Designing a minibinder against a bacterial dehydratase

A phenylalanine offers its aromatic ring from a helix of the target, a putative bacterial pterin-4-alpha-carbinolamine dehydratase. The site around it takes in both greasy and polar helical residues, a strand and the flanking loops.

Target sequence: MSDILDKNEIKENLDSLDGWIIKNNLLYKKFSFKTFMNAFSFMNIIADQSEKVDHHPKIINEYSTVEIELFTHSSSSITDKDFSLAKFIDNIYEEIFS

Starting binder, 91 residues: MSLKEEQEKKVKEIADELDKYKDEVIVKEIRLKRDGNISVRYKFRGEEKEDVIEVKFEGASLSELLNFIKDLYLELKSRGIDIDDLVFIYD

Folding the sequences together gives this model.
């Protein structure tokens, strides 16, 4: 019933991802693109999924880069919802070519 | 007036205002809050003081708000207004 993950579960989930780190108790990754329009398309897809699953990352865009921070505020922790969205984001990034 | 028309009008209004000073102004950040508040932070060249234009679209989806930001960015760029970094922060 709890979405809260222990250290072993966090490590296992983190190991299943590419390039995500835990930074200040946030699941974090920075993505780079060739153009702003590519970065924007990426963010728009994330936004649509975030609305669909009612779980929203912090998104920081600087021109052709996008930083994603994932955290579950209601649990004050990183949860399976954060990892599920991280996996979705990785899949979309792999599908977008510049 | 529809949301799309309202957003198009606001893009023009912000761009027209900043265009008055386009050789002197640098847009530093466009920020989106989940409540629909959007802020455009800018400064004048050689000064550290920054100013903010705020706009809000009640009832807009996140996708509609992101499209507004895209339209604003592209319009500012098309007018030759200097955009130092585009920082979009959503939480």
């Amino acid at each position: 019933m709890s979405d809260i993950l222990d250290k072993n579960e966090i490590k296992e989930n983190l190991d299943s991802l590419d390039g995500w780190i835990i930074k200040n108790n946030l699941l974090y990754k920075k993505f780079s693109f060739k153009t702003f329009m590519n970065a924007f398309s990426f963010m728009n897809i994330i936004a649509d999924q975030s609305e669909k699953v009612d779980h929203h990352p912090k998104i920081i865009n600087e021109y052709s880069t996008v930083e994603i921070e994932l955290f579950t505020h209601s649990s004050s922790s990183i949860t399976d919802k954060d990892f599920s969205l991280a996996k979705f984001i990785d899949n979309i990034y792999e599908e977008i070519f510049s | 007036m529809s949301l799309k028309e309202e957003q198009e009008k606001k893009v023009k209004e912000i761009a027209d205002e900043l265009d008055k000073y386009k050789d002197e102004v640098i847009v530093k950040e466009i920020r989106l809050k989940r409540d629909g508040n959007i802020s455009v932070r800018y400064k004048f060249r050689g000064e550290e003081k920054e100013d903010v234009i705020e706009v809000k679209f009640e009832g807009a989806s996140l996708s509609e708000l992101l499209n507004f930001i895209k339209d604003l960015y592209l319009e500012l760029k098309s007018r030759g207004i200097d955009i130092d970094d585009l920082v979009f922060i959503y939480d």

All structures and binding effects here are computed, not measured, and may be mistaken. Each trial makes replacements in the template, the best design so far, and is compared with it. Residues are the binder's unless marked as the target's.

Trial 1 is Leu62→Gly + Leu66→Ile + Val87→Ala. On helix 2, Leu62 rests against target Ala47 and Glu51, and Leu66 against target Phe40. On strand 4, Val87 meets target Asn61 and Glu62. For binding, is this an upgrade or a downgrade?

Prediction: a large downgrade. Ile66 keeps its partner and Ala87 keeps a backbone hydrogen bond, but Gly62 hardly reaches the target. Glycine removes a side chain and tends to loosen helices, which may contribute.

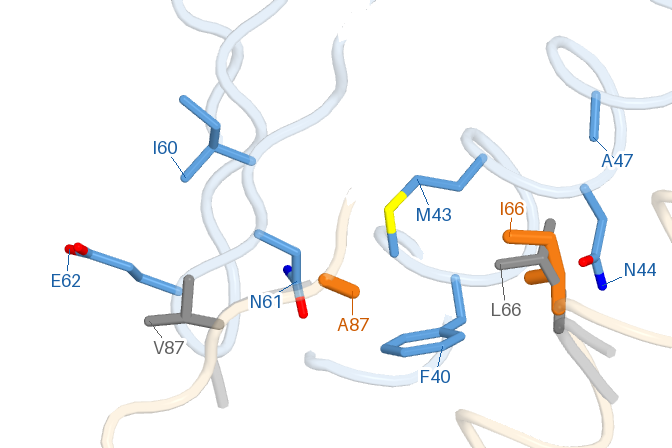
Leu66→Ile + Val87→Ala, old side chains gray and new ones orange, with target Phe40, Asn44 and Asn61 in blue. In every panel, a dashed line is a polar contact in that particular model; the discussion ignores those that don't recur across predictions.

Trial 2 is Arg34→Asn + Leu74→Lys + Leu86→Met. Loop residues Arg34 and Leu86 touch target His56 and Phe36 respectively, and Leu86 makes backbone hydrogen bonds to target Glu62 and Tyr63. Leu74, on helix 2, grazes target Met37. Is this variant a stronger binder than the template?

Prediction: no, weaker. Lys74 settles against target Met37, but Asn34 loses contact and Met86 lacks the backbone bonds. Those losses probably outweigh the gain.

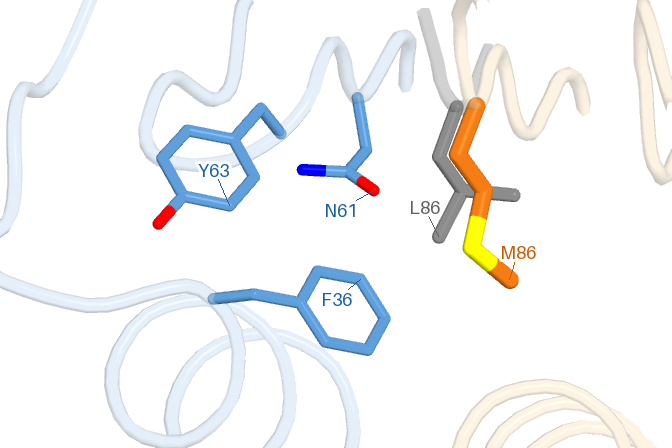
Leu86→Met with target Phe36, Asn61 and Tyr63.

Trial 3 is Arg34→Phe + Lys70→Leu + Leu86→Tyr. It changes the same two loop residues, along with Lys70 of helix 2, which lies across target Met37 and Phe40. Does this improve recognition of the target?

Prediction: no, recognition worsens. Leu70 adds contact with target Phe36, but Phe34 leaves target His56, and Tyr86 drops the backbone bond to target Glu62. Extra hydrophobic contact apparently fails to compensate.

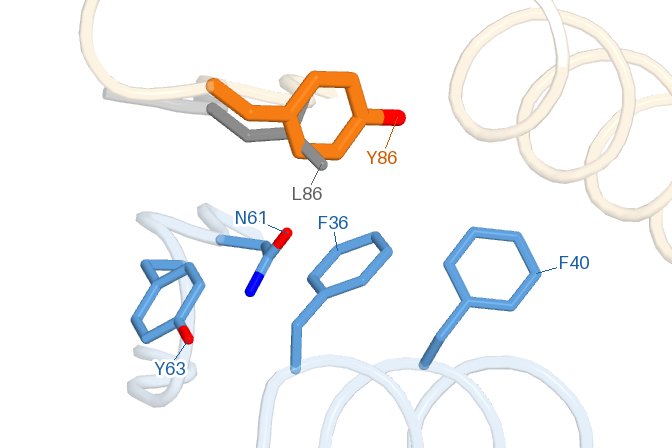
Leu86→Tyr with target Phe36, Phe40, Asn61 and Tyr63.

Trial 4 is Lys70→Ala + Lys77→Arg + Phe88→Tyr. Lys70 covers target Met37 and Phe40, while Lys77, further along helix 2, has no lasting partner. Phe88, on strand 4, nestles among target Met43, Ile59 and Asn61. Is the set tolerated without loss of affinity?

Prediction: no, affinity is lost. Arg77 reaches target Tyr63, but Tyr88 only brushes target Lys58 and Ile59. Its added hydroxyl may suit the largely greasy spot poorly in this template.

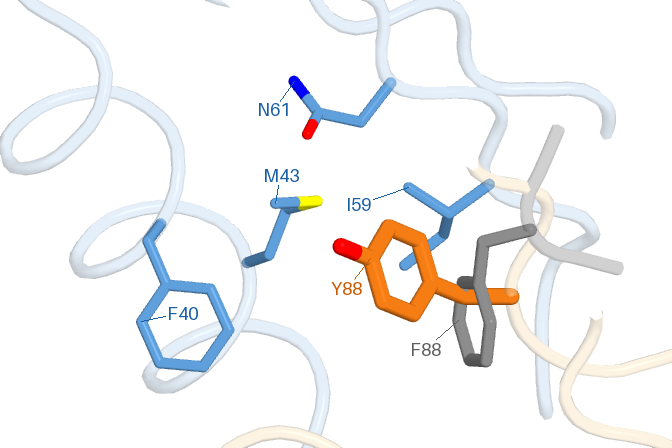
Phe88→Tyr with target Met43, Ile59 and Asn61, the old binder laid onto the new pose.

Trial 5 is Arg34→Gln + Leu86→Ile + Tyr90→Asp. Arg34 touches target His56, and Leu86 target Phe36. Tyr90, on strand 4, leans on that histidine, hydrogen-bonds to it, and pairs backbones with target Ile59. Is this a binding upgrade or a downgrade?

Prediction: a downgrade. Ile86 stays on target Phe36, but Gln34 disengages and Asp90 makes only glancing contact. A short, charged side chain probably cannot stand in for the ring.

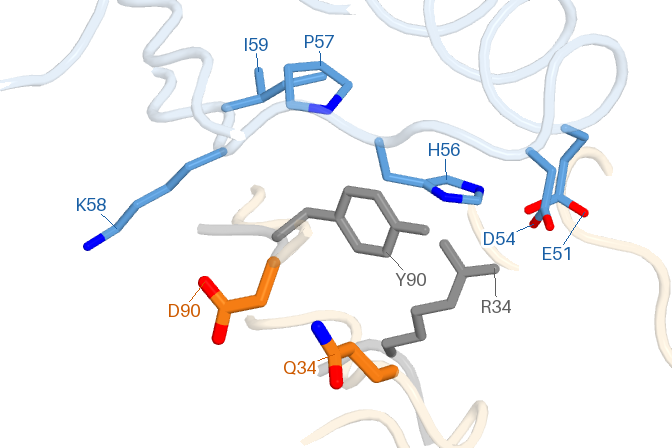
Tyr90→Asp + Arg34→Gln with target His56, Pro57 and Lys58.

Trial 6 is Arg34→Val + Leu66→Gln + Tyr90→His. It alters both partners of target His56 and the leucine on target Phe40. Does this variant bind more strongly than the template?

Prediction: no, more weakly. Gln66 and His90 still touch those residues, but Val34 does not, and position 90 loses its hydrogen bonds. A looser hold around target His56 is a plausible cause.

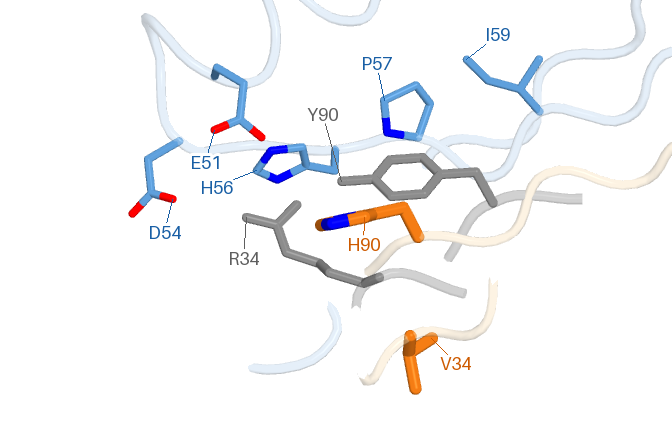
Tyr90→His + Arg34→Val with target Glu51, His56 and Ile59.

Trial 7 is Lys70→Ile + Leu74→Asn + Tyr90→Phe. Lys70 and, faintly, Leu74 meet target Met37, while Tyr90 hydrogen-bonds to target His56. Do these replacements confer better recognition?

Prediction: no, recognition worsens sharply. No reliable bound arrangement emerges, so contacts cannot explain the result or single out the missing tyrosine hydroxyl.

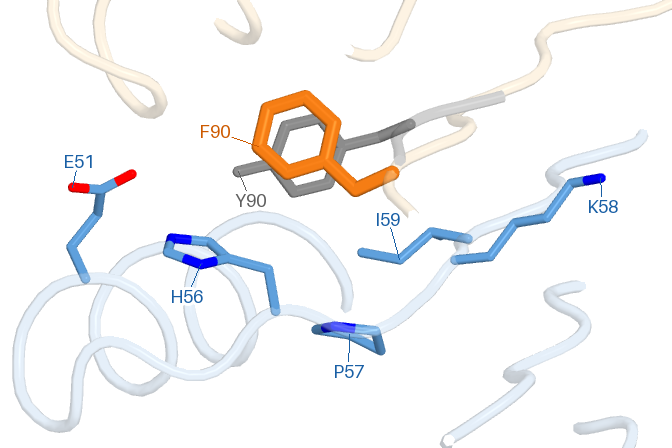
Tyr90→Phe with target His56 and Ile59, the variant laid onto the earlier design's pose.

Trial 8 is Lys70→Ile + Phe88→Thr + Tyr90→Arg. Besides the lysine on target Met37 and Phe40, it replaces the rings lying against target Met43 and His56. Is this tolerated without loss of affinity?

Prediction: no, much affinity is lost. Again the binder cannot be placed with confidence. Removing both rings could be responsible, although Lys70→Ile is shared with the previous trial and is also a suspect.

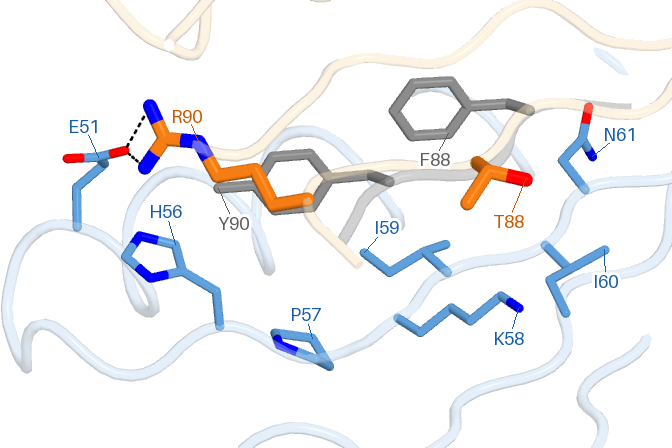
Tyr90→Arg + Phe88→Thr with target His56, Ile59 and Asn61.

Trial 9 is Lys12→Leu + Glu47→Asp + Tyr73→Gln. Lys12, on helix 1, and Glu47, in a loop, make no steady contact. Tyr73, on helix 2, sits against target Phe36. For binding, upgrade or downgrade?

Prediction: a downgrade. Gln73 still touches target Phe36, so the contacts offer no clear explanation. A polar amide may simply be a poorer partner for that ring.

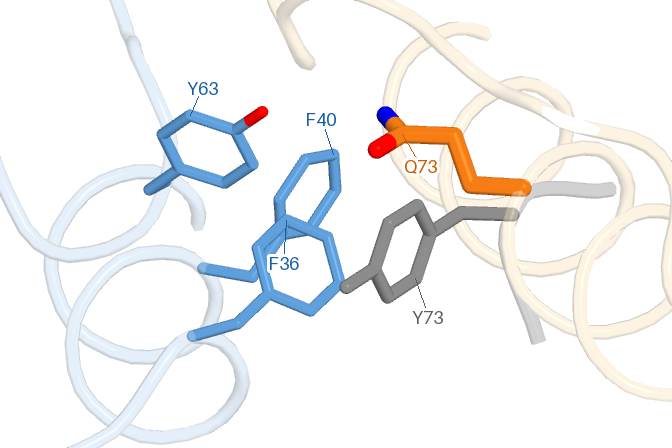
Tyr73→Gln with target Phe36, Phe40 and Tyr63.

Trial 10 is Glu6→Lys + Tyr73→Met + Leu86→Val. Glu6, on helix 1, is off the interface, while Tyr73 and Leu86 share target Phe36. Is this variant a stronger binder than the template, still the starting design?

Prediction: yes, stronger, and it becomes the template. Met73 keeps target Phe36, Lys70 joins it there, and Lys77 hydrogen-bonds to target Tyr63, though Val86 only skims the target. Flexible, nonpolar methionine may let helix 2 seat better, but no replacement is tested alone.

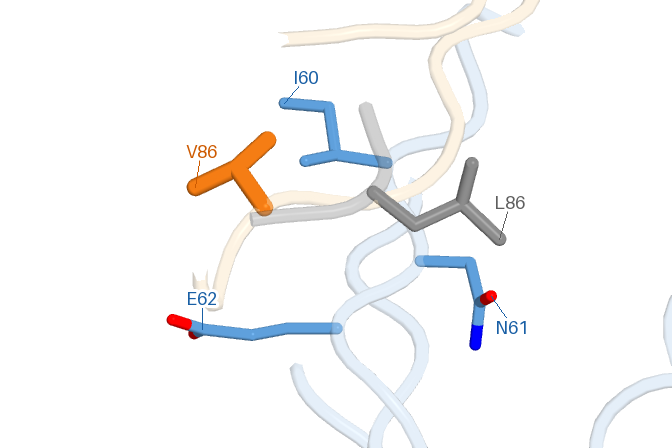
Leu86→Val with target Ile60, Asn61 and Glu62, the old binder laid onto the new pose.

Trial 11 is Gln7→Met + Asp19→Glu + Val86→Leu. The first two lie on helix 1 without target partners, and Val86 grazes target Ile60, Asn61 and Glu62. Does recognition improve?

Prediction: no, it worsens. Leu86 presses on target Asn61 and Glu62, but Lys70 leaves target Phe36 and Lys77 loses its hydrogen bond. The loop's gain may come at the helix's expense.

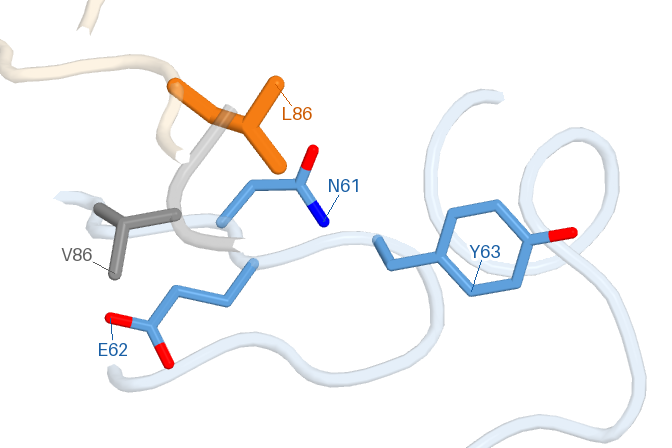
Val86→Leu with target Asn61, Glu62 and Tyr63, the old binder laid onto the new pose.

Trial 12 is Ser63→Tyr + Phe88→Met + Tyr90→Trp. Ser63, on helix 2, hydrogen-bonds to target Asn44. Phe88 contacts target Met43 and Asn61, and Tyr90 target His56 and Ile59. Is the set tolerated without loss of affinity?

Prediction: no, affinity falls steeply. The binder's new Tyr63 touches target Asn44 without a hydrogen bond. Met88 and Trp90 shift to target Ile60 and Lys58 and lose their backbone pairing, suggesting a poorer fit along both helix and strand.

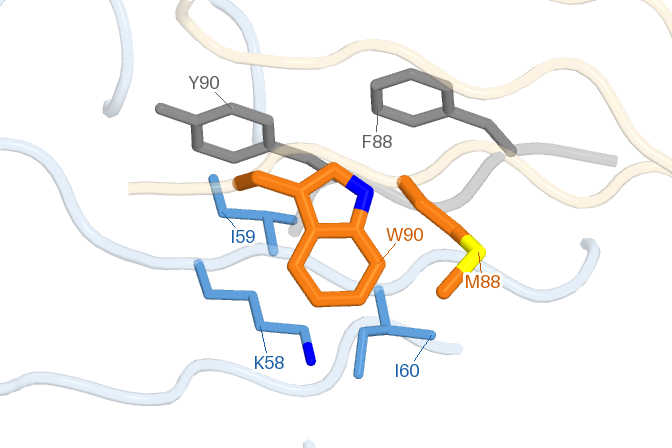
Tyr90→Trp + Phe88→Met with target Lys58, Ile59 and Ile60, the old binder laid onto the new pose.

Trial 13 is Ser63→Asn + Lys77→Glu + Ile83→Arg. Ser63 bonds to target Asn44 and Lys77 to target Tyr63, while loop residue Ile83 has no steady partner. Is this an upgrade or a downgrade for binding?

Prediction: a large upgrade, and all three replacements enter the template. Asn63 hydrogen-bonds to both the side chain and backbone of target Asn44, which also gains a bond from Asn67. Arg83 takes over target Tyr63 as Glu77 lets go. Asparagine's amide reaches further than serine's hydroxyl and has separate donor and acceptor groups, which likely supports this network.

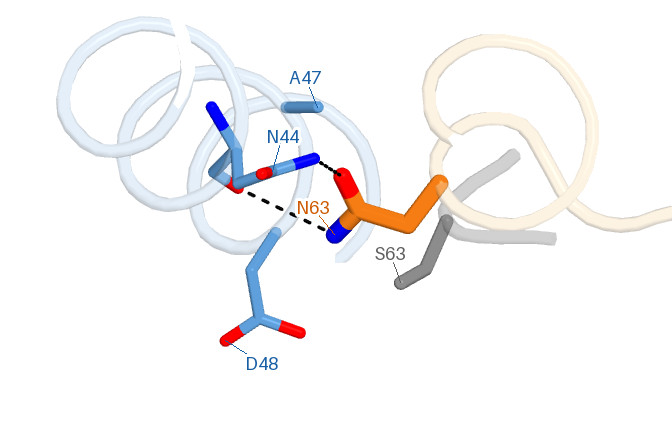
Ser63→Asn with target Asn44, Ala47 and Asp48.

Trial 14 is Gln7→Met + Asn63→Ser + Asp71→Asn. Asn63 holds target Asn44, whereas Gln7 and helix 2's Asp71 make no lasting contact. Is this variant a stronger binder than the template?

Prediction: no, far weaker. Ser63 scarcely reaches target Asn44. The reversal strengthens the case for asparagine here, although the other two replacements could contribute.

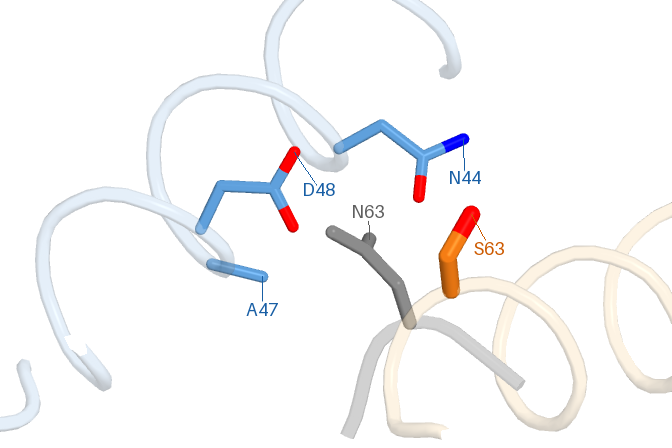
Asn63→Ser with target Asn44, Ala47 and Asp48.

Trial 15 is Asp19→Glu + Glu54→Lys + Val86→Leu. Asp19 and strand 3's Glu54 are off the interface, and Val86 brushes target Asn61, Glu62 and Tyr63. Does this confer improved recognition?

Prediction: yes, recognition improves, and the variant becomes the template. Leu86 makes only faint contact and the others none that lasts, so contacts do not explain the gain. Two of these replacements also appear in trial 11, so their companion or the template seems to matter.

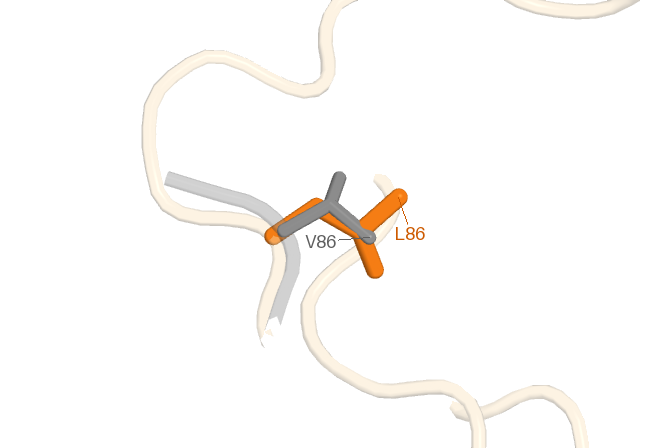
Val86→Leu, with no target residue close enough to be drawn.

Trial 16 is Met73→Phe + Leu86→Ile + Phe88→Tyr. Met73 rests on target Phe36, while Leu86 and, by now, Phe88 only graze the target's strand. Is the set tolerated without loss of affinity?

Prediction: yes, with affinity about unchanged, and the template stays. Phe73 touches target Phe36 and Tyr63, and Tyr88 meets target Ile60. Unlike in trial 4, position 88 has little packing to lose, which may explain the tolerance.

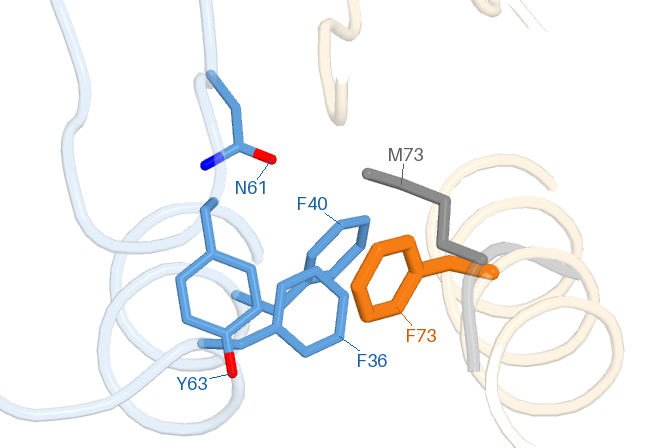
Met73→Phe with target Phe36, Phe40, Asn61 and Tyr63.

The best design overall comes from trial 15 and is predicted to bind far better than the start. It carries Glu6→Lys + Asp19→Glu + Glu54→Lys + Ser63→Asn + Tyr73→Met + Lys77→Glu + Ile83→Arg, with position 86 back to leucine.

Final sequence: MSLKEKQEKKVKEIADELEKYKDEVIVKEIRLKRDGNISVRYKFRGEEKEDVIKVKFEGASLNELLNFIKDLMLELESRGIDRDDLVFIYD

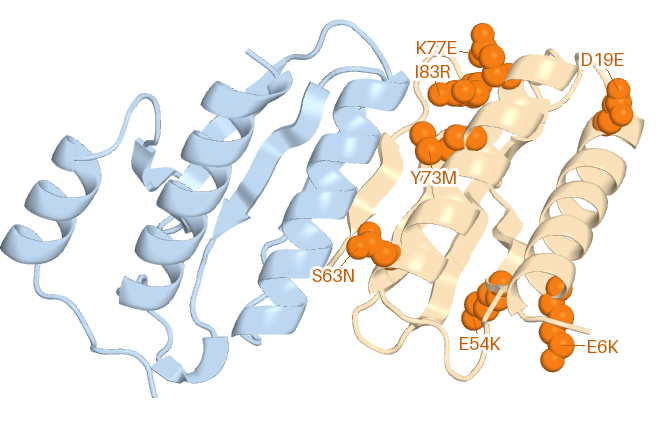
The whole final complex, target pale blue and binder pale orange, with side chains that differ from the start as orange spheres.

The predictions favor an interface carried by helix 2. They favor amides at binder positions 63 and 67 to hydrogen-bond with target Asn44, with Asn63 also reaching target Asp48. Around these they favor nonpolar packing: Leu62 on target Ala47 and Glu51, Leu66 on target Met43, and Ile69, Met73, Leu74 and the long chain of Lys70 over the patch formed by target Phe36, Met37 and Phe40. Beyond the helix, Arg34 and Tyr90 hold target His56, and Asp91 forms a salt bridge with target Lys58.

Since replacements always come in groups, the warnings are inferences. The predictions disfavor glycine at 62, serine or tyrosine at 63, glutamine at 73, removing the ring at 88, and replacing Arg34, Lys70 or Tyr90.